# Mutating an antibody Fv against a Sphingopyxis DUF3088 domain-containing protein

Target, the DUF3088 domain-containing protein from Sphingopyxis: MCMQPMLYLLKPADEDPPVVCPESALVEGLLVYYPAILDAVGVKRIGFARPRPDLVAALGEAYQGAPVLHFPKGAETPADAEATPEGERFLAGPDAIASYFASLGLAGRLAS

Starting Fv, heavy chain (HC) and light chain (LC): VH: EVQLQQSGPELVRPGASMKISCKASGYIFIFYGMNWVKQSHGKNLEWIGLIYPFNGDTSYNQKFKGKATLTVDKSSSTAYMELLSLTSEDSAVYYCARDKGGDWDFPRLYYWGQGTTLTVSS VL: QAVVTQESALTTSPGETVTLTCRSSTGAVTTFNGANWVQEKPDHLFTGLIGGTTNRVPGVPARFSGSLIGDKAALTITGAQTEDEAIYFCALYIDEQLVFGGGTKLTVL

A model of the two together, with the target as the first chain:
Amino acid sequence: MCMQPMLYLLKPADEDPPVVCPESALVEGLLVYYPAILDAVGVKRIGFARPRPDLVAALGEAYQGAPVLHFPKGAETPADAEATPEGERFLAGPDAIASYFASLGLAGRLAS
Amino acid sequence: EVQLQQSGPELVRPGASMKISCKASGYIFIFYGMNWVKQSHGKNLEWIGLIYPFNGDTSYNQKFKGKATLTVDKSSSTAYMELLSLTSEDSAVYYCARDKGGDWDFPRLYYWGQGTTLTVSS
Amino acid sequence: QAVVTQESALTTSPGETVTLTCRSSTGAVTTFNGANWVQEKPDHLFTGLIGGTTNRVPGVPARFSGSLIGDKAALTITGAQTEDEAIYFCALYIDEQLVFGGGTKLTVL
């Protein structure tokens, strides 16, 4: 049984006025357009402010950027996936994440 | 094939201002930060700053605050650096270097422009 | 004011393994410093090699690897080639600033 990749997205910051991560919002929009993505990845919606405990647990204290797609150990990853020094593999940012979903036939490409 | 094409070499007089361009292609411009780097004496590198094209946010090396201004033109996928009140100490080669996109933790200087030589002479 | 220190010059031979190091005046280099390694060849040709301490830039030959060794960031070239003769800079993220080392001139004889 293979574990799924985990997609981490930022919730809007609880500020006045509220602050939204535009890159996380873009990926949220892909999930709305292409709900089949949710069959291929898990999703965690995490707090905007650092520290981000779920990312620290997954990728370590130096890797708390979002949106990020974290691959399970041993999974095949795309060539542009990054790795932490401890060997955790991930895609960072909406461009890389969207391109990955498109490569799987799960979403359209982002307009350039 | 990420490409960063910088404007050509410049010869300027002391006290003038100068704007260097860095035209990006091969990726979605607004999702990647752009770093600027100064190379003096053919070797020493100094980070000038970073601009994020999506919203125009900037971060500067304190040494270059008041000297450099970073801007972008999203419609042409071009980053700019303006250098003010030029002196001979500003004579150097200047580079743009693309950062990684997203909510970044640290810079990733994967792709570099070809450099722009600036000569400030009296 | 942080200072990043590299060997000024190293000499190796084709086929040999060579390791370049990158030290911070502020303390041990860790993953928080996100070490970058860049190669400069004539005529001012810069190529990114490694970012985030260990991540090889797509298209960079596999003989280049990045790591942490003791308190330093390291670039290892396993099986050096004559075309690897170049100047190698490291850059460390320290106190929200990117700080470059002075560069290591690698000679391959």

Numbering is sequential along each chain. Binder residues carry HC or LC, and unprefixed residues belong to the target. Every structure and binding outcome described here comes from computation, not measurement.

The site mixes charged and nonpolar patches. HC CDR1 and CDR2 meet helical residues including P22, E23, L26, P94 and D95. HC CDR3 lies along the loop from A62 to A66 and forms salt bridges with R50, R52 and E82. The LC touches E61 to Y63, the strand residues E82 and A83, and P85.

## HC F106I

In the starting design, which is the template until a mutant improves on it, HC F106 in CDR3 rests against Y63. Isoleucine here is predicted to hurt binding severely.

No reliable complex emerges, so contacts cannot explain the loss, and the template stays.

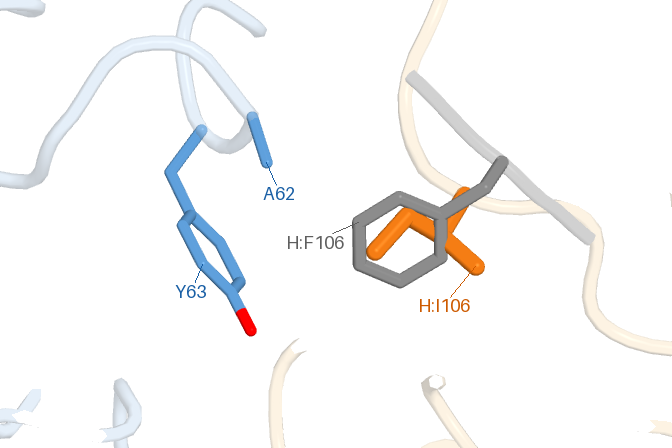
HC F106I beside A62 and Y63, with the old side chain gray, the new one orange and target residues blue. In every panel, a dashed line is a polar contact in that particular model; the description keeps to bonds found in a majority of the models.

## HC Y32F + F54Y + G102A + D105G

HC Y32 hydrogen-bonds to D95, HC F54 touches P22, and HC G102 grazes E23 and G93. HC D105 pairs with R50 and bonds to the backbone of Q64 and G65. The predictions suggest that these mutations make the binder far less potent.

The mutant cannot be placed confidently. Removing the polar groups of HC Y32 and HC D105 is a plausible cause, but no mutation is isolated.

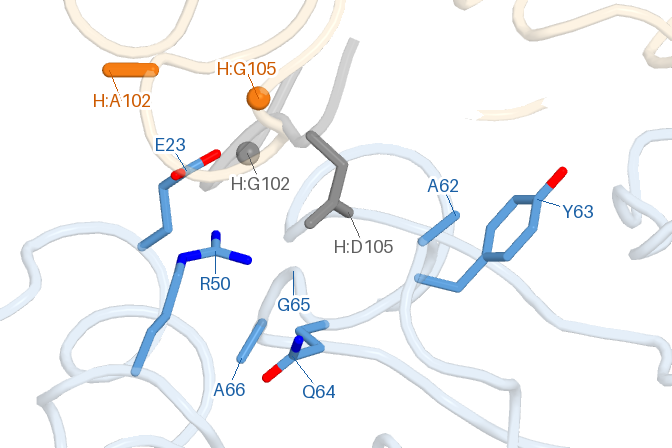
HC D105G and HC G102A with E23, R50 and A62 to A66.

## HC G102M

HC G102, in CDR3, has no side chain and only brushes E23 and G93. Methionine appears to improve binding in the model, and this mutant becomes the template.

The HC M102 backbone hydrogen-bonds to E23, while HC Y52 loses its contacts with that residue. HC D103 gains a backbone hydrogen bond to R50. Since both new bonds use the binder's main chain, the benefit may come from how the loop sits.

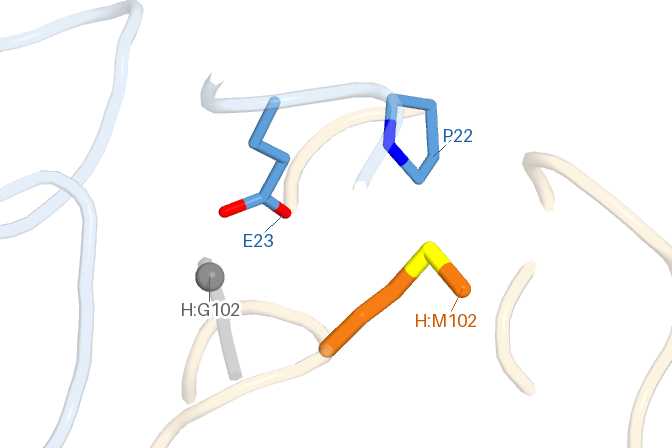
HC G102M near P22 and E23, with the old binder laid onto the new pose.

## HC D103Y

HC D103, in CDR3, forms salt bridges with R50 and R52 and bonds to the A66 backbone. With tyrosine, predicted affinity is diminished versus the template.

The ring lies against C21 and P22, and a main-chain bond links the residue to A66. LC T54 gains a bond to A83, while HC D105 loses contact with A62. Here the new packing probably fails to repay the lost salt bridges.

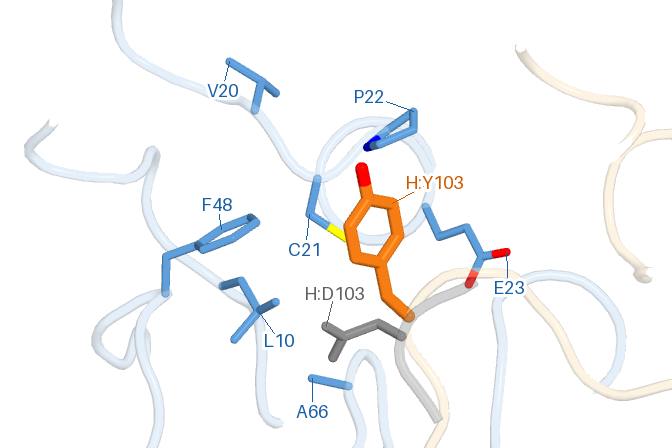
HC D103Y among L10, V20 to E23, F48 and A66.

## HC F54I

HC F54, in CDR2, sits against P22. Isoleucine neither helps nor hurts computed binding, and the template is kept.

The new side chain also touches P22, which suggests that nonpolar surface suffices without an aromatic ring.

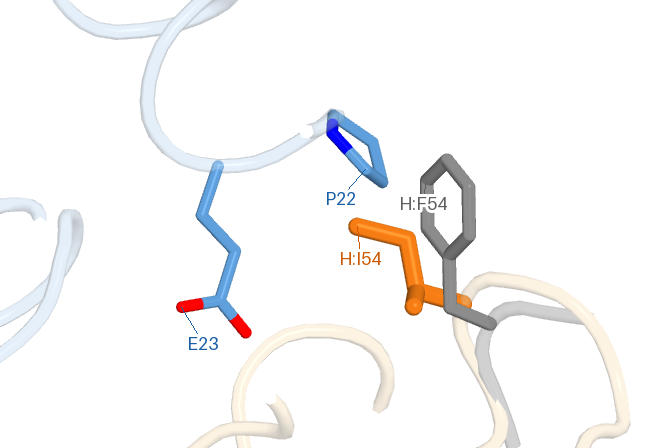
HC F54I beside P22 and E23.

## HC I28P + F31Y + F54L + D103K

HC I28 touches D95 and L110, HC F31 touches L26 and P94, HC F54 meets P22, and HC D103 pairs with R50 and R52. This combination is expected to leave the binder much less potent than the template.

No dependable pose is found. Lysine facing two arginines could be repelled, and proline could distort CDR1, but the effects cannot be separated.

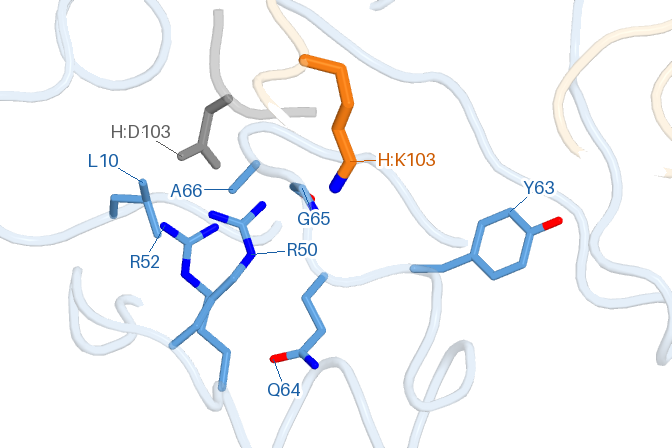
HC D103K near R50, R52 and Y63 to A66, with the mutant laid onto the template's pose.

## HC F31H + Y32V + F106Y + R108A

HC F31 contacts L26 and P94, HC Y32 bonds to D95, HC F106 contacts A62 and Y63, and HC R108 forms a salt bridge with E82. Together the mutations appear to impair modelled binding greatly.

The complex is too uncertain to inspect. Valine and alanine cannot make the old side-chain bonds to D95 and E82, so two separate parts of the interface may weaken at once.

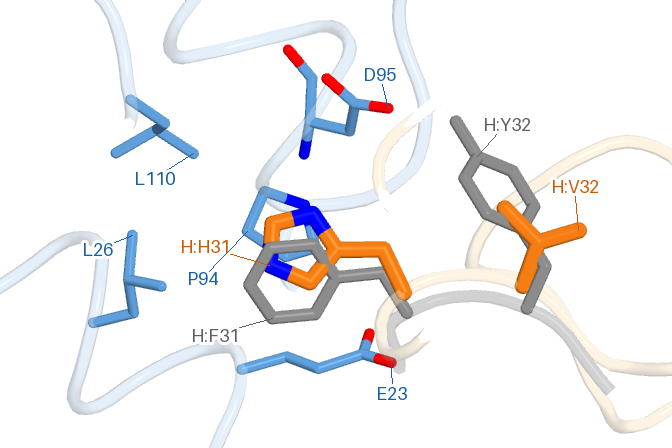
HC F31H and HC Y32V near L26, P94, D95 and L110, with the mutant laid onto the template's pose.

## HC F106T

HC F106 lies against A62 and Y63. With threonine, predicted affinity is retained at about the same level, and the template is unchanged.

Threonine makes no consistent target contact, so the ring seems dispensable in this template. Isoleucine is also β-branched, yet fares far worse in the starting design, which lacks HC M102. The contacts do not explain the difference.

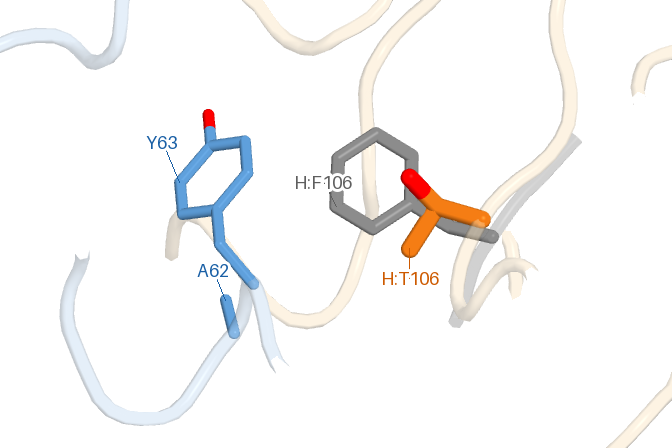
HC F106T beside A62 and Y63.

## HC D103I

HC D103 engages R50, R52 and the A66 backbone. When evaluated computationally, isoleucine hurts binding badly.

No trustworthy pose results. Like tyrosine, isoleucine gives up the salt bridges, but it may be too short to recover any packing at C21 and P22.

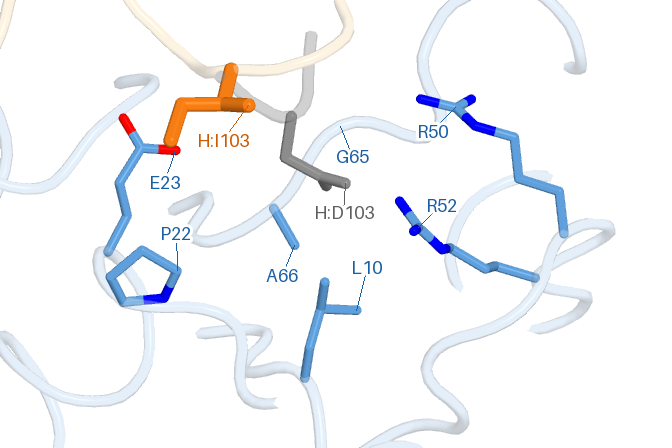
HC D103I with P22, E23, R50, R52 and A66.

## LC N55D

LC N55, in CDR2, rests on E82 and hydrogen-bonds to the A83 backbone. Aspartate may, by prediction, render the binder far less potent.

The model finds no convincing arrangement. The two side chains are nearly the same shape, which points to chemistry: aspartate lacks the amide's hydrogen-bond donor and would put a negative charge beside E82.

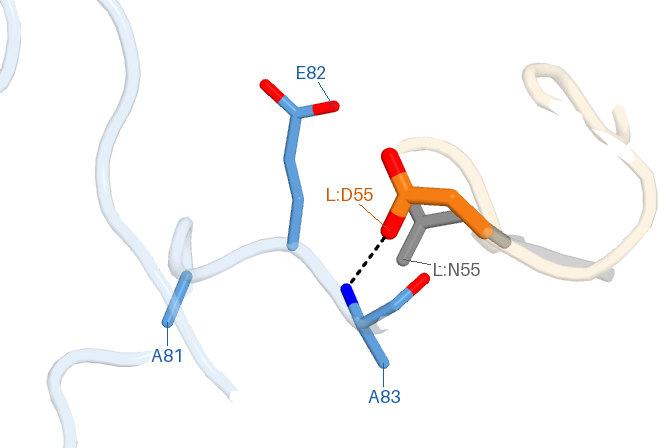
LC N55D beside A81, E82 and A83.

## HC D105R

HC D105, in CDR3, pairs with R50, touches A62 and Q64, and bonds to the backbone of Q64 and G65. Arginine appears to impair predicted binding sharply.

It lies against R50, bringing two positive charges together, and the backbone bonds disappear. These changes probably outweigh new contacts from HC F31 to E23 and from LC T54 to A83.

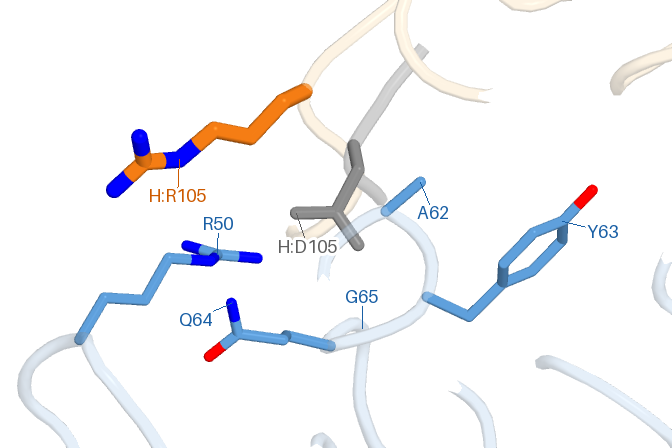
HC D105R with R50 and A62 to G65.

## LC T54V

LC T54, in CDR2, contacts P85. With valine, computed affinity is improved, and the mutation joins HC G102M in the template.

Valine keeps the P85 contact, and LC T53 now touches P85 too, although backbone bonds from HC D103 to R50 and from LC G52 to Y63 are lost. Exchanging a hydroxyl for a methyl preserves shape and likely suits the nonpolar proline ring.

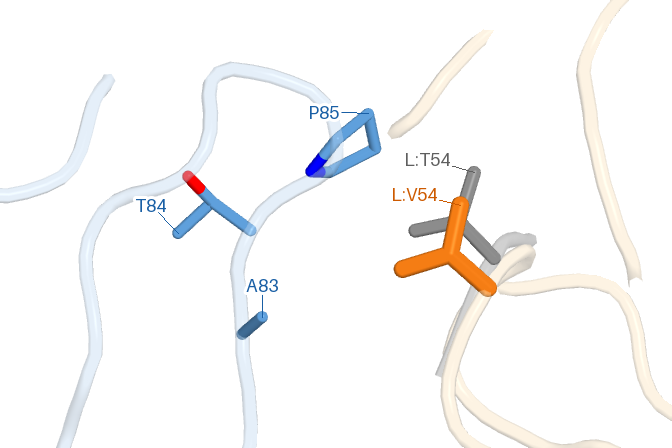
LC T54V beside A83, T84 and P85.

## HC I28N

HC I28, in CDR1, now touches L110 and S112 at the end of the target chain. Asparagine is predicted neither to help nor to hurt binding and is not carried forward.

It keeps the S112 contact and trades packing against L110 for a hydrogen bond to the A111 backbone, apparently an even exchange.

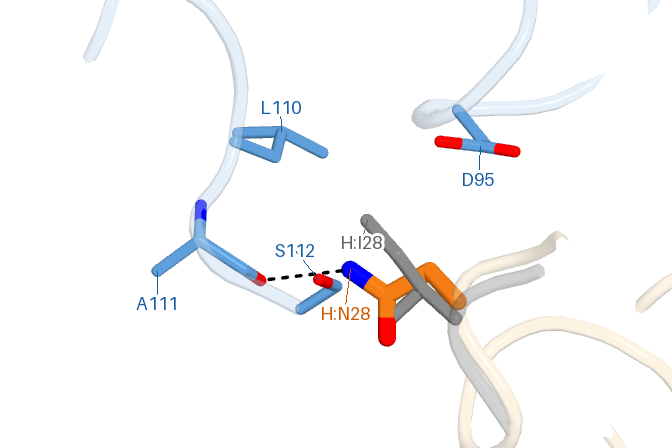
HC I28N with D95, L110, A111 and S112.

## HC W104F + HC F106Y + LC F32S + LC V54S

HC W104 only grazes R50, HC F106 touches Y63, LC F32 covers E61 and A62, and LC V54 meets P85. These mutations are expected to make the binder less potent than the template.

HC F104 settles against G65 to P67, A92 and G93, HC Y106 keeps Y63, and HC CDR1 gains contacts. However, neither serine makes firm contact, and HC M102 loses its E23 bond. Weaker LC packing may outweigh the gains, though no single mutation can be blamed.

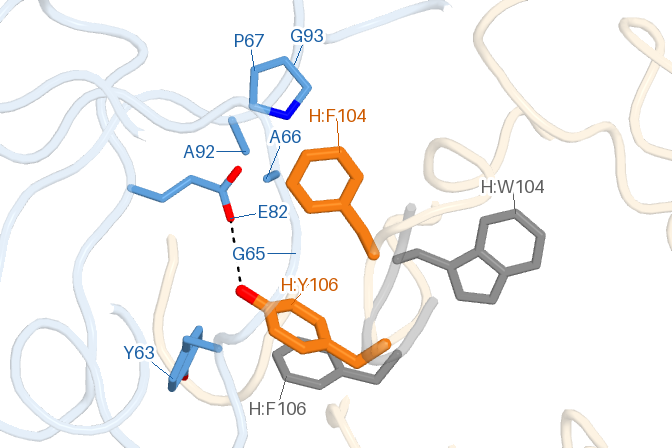
HC W104F and HC F106Y with Y63, G65 to P67, E82, A92 and G93.

## HC F31E + HC Y32H + HC D103S + LC F32D

HC F31 touches L26 and P94, HC Y32 bonds to D95, HC D103 pairs with R50 and R52, and LC F32 lies on E61 and A62. In the model, this set appears to impair binding severely.

No credible pose remains. One new carboxylate would face a nonpolar patch and another the acidic E61, while the arginines lose a partner. Any of these could contribute.

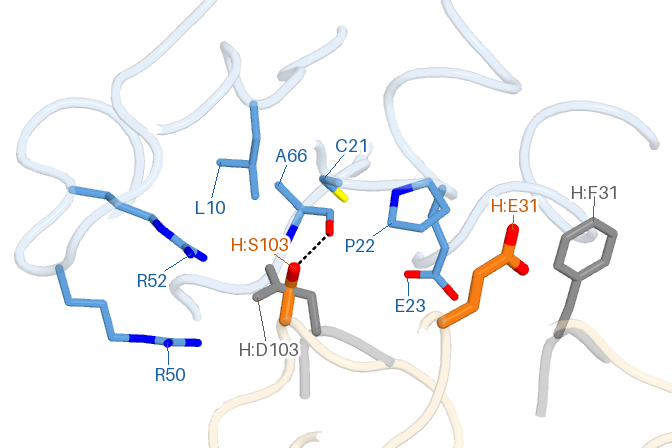
HC D103S and HC F31E with C21 to E23, R50, R52 and A66.

## HC D103Y + HC F106M + LC T31E + LC T53I

HC D103 holds R50, R52 and A66, HC F106 touches Y63, and LC T31 and LC T53 both meet P85. Predicted affinity is improved over the template, and all four mutations are carried forward.

HC Y103 lies across C21, P22 and E23, with a main-chain bond to A66, while HC M106 only brushes A62. LC I53 contacts P85, and LC E31 touches Y63 and P85 despite the nearby negative charge of E86. Elsewhere, HC F31 reaches D95, HC W104 reaches F90, and HC Y110 bonds to E82. HC M102 loses its E23 bond, and HC D105 loses some packing.

HC D103Y alone is unfavorable in an earlier template, so its effect may depend on its neighbors, or the other mutations may cover its cost. The gain belongs to the set.

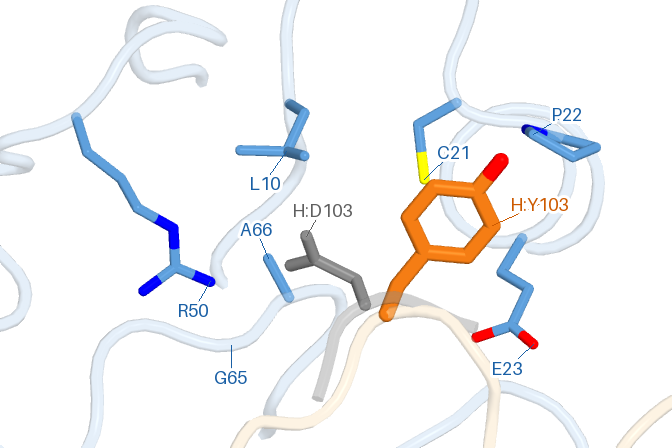
HC D103Y with L10, C21 to E23, R50, G65 and A66.

## LC N55Y

LC N55 still touches E82 and bonds to the A83 backbone. Tyrosine hurts computed binding, so the template stands.

The larger side chain spreads over D80 to E82 and bonds to the D80 backbone instead. LC E31 gains contact with A62, but HC Y110 loses its bond to E82. Together with the aspartate result, this suggests that a small, neutral amide fits the strand best.

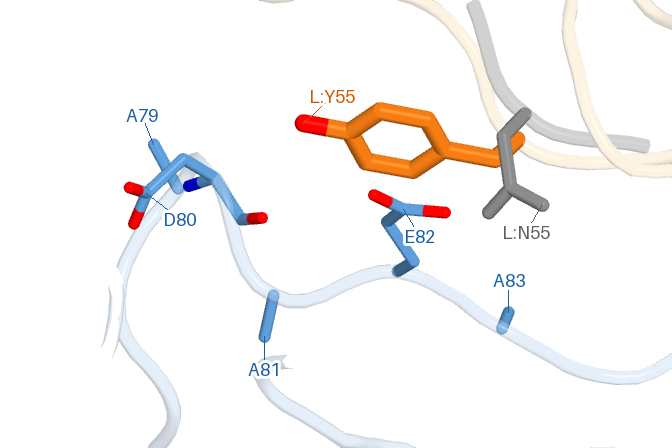
LC N55Y alongside A79 to A83.

## The resulting design and what the target wants

The best design carries HC G102M + D103Y + F106M and LC T31E + T53I + T54V. It is predicted to bind far better than the starting Fv, and its interface is modelled with confidence.

Final sequence: VH: EVQLQQSGPELVRPGASMKISCKASGYIFIFYGMNWVKQSHGKNLEWIGLIYPFNGDTSYNQKFKGKATLTVDKSSSTAYMELLSLTSEDSAVYYCARDKGMYWDMPRLYYWGQGTTLTVSS VL: QAVVTQESALTTSPGETVTLTCRSSTGAVTEFNGANWVQEKPDHLFTGLIGGIVNRVPGVPARFSGSLIGDKAALTITGAQTEDEAIYFCALYIDEQLVFGGGTKLTVL

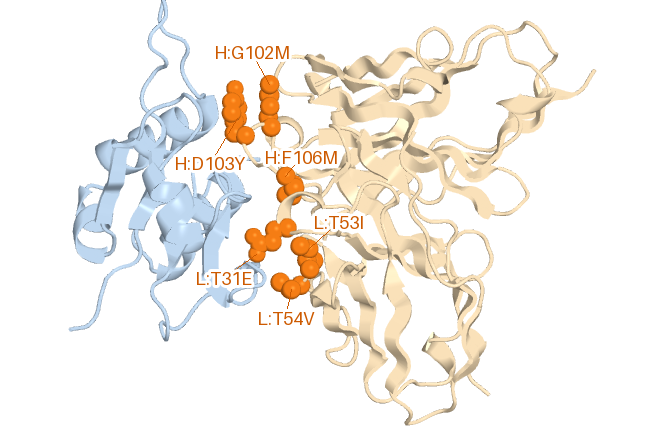
The whole final complex, with the target pale blue, the binder pale orange and side chains that differ from the start as orange spheres.

The predictions favor keeping aspartate at HC 105 for R50 and the Q64 and G65 backbone, and asparagine at LC 55 for E82 and A83. They also favor methionine over glycine at HC 102 and nonpolar valine at LC 54 against P85. HC 103 can use aspartate to pair with R50 and R52 or, alongside its companion mutations, tyrosine to cover C21 to E23.

Other positions support the modelled interface but are not tested singly. HC Y32 bonds to D95, HC R108 and HC Y110 engage E82, and LC I53 adds nonpolar surface at P85. Aromatic packing comes from HC F31 at L26 and P94, HC W104 around Y63 and F90, and LC F32 at E61 and A62.

There is some predicted freedom at HC 28 and HC 54, while HC 106 responds unevenly. The changes to avoid are positive charge facing R50, isoleucine at HC 103, an acid or a bulky ring at LC 55, and combinations that remove several polar anchors at once.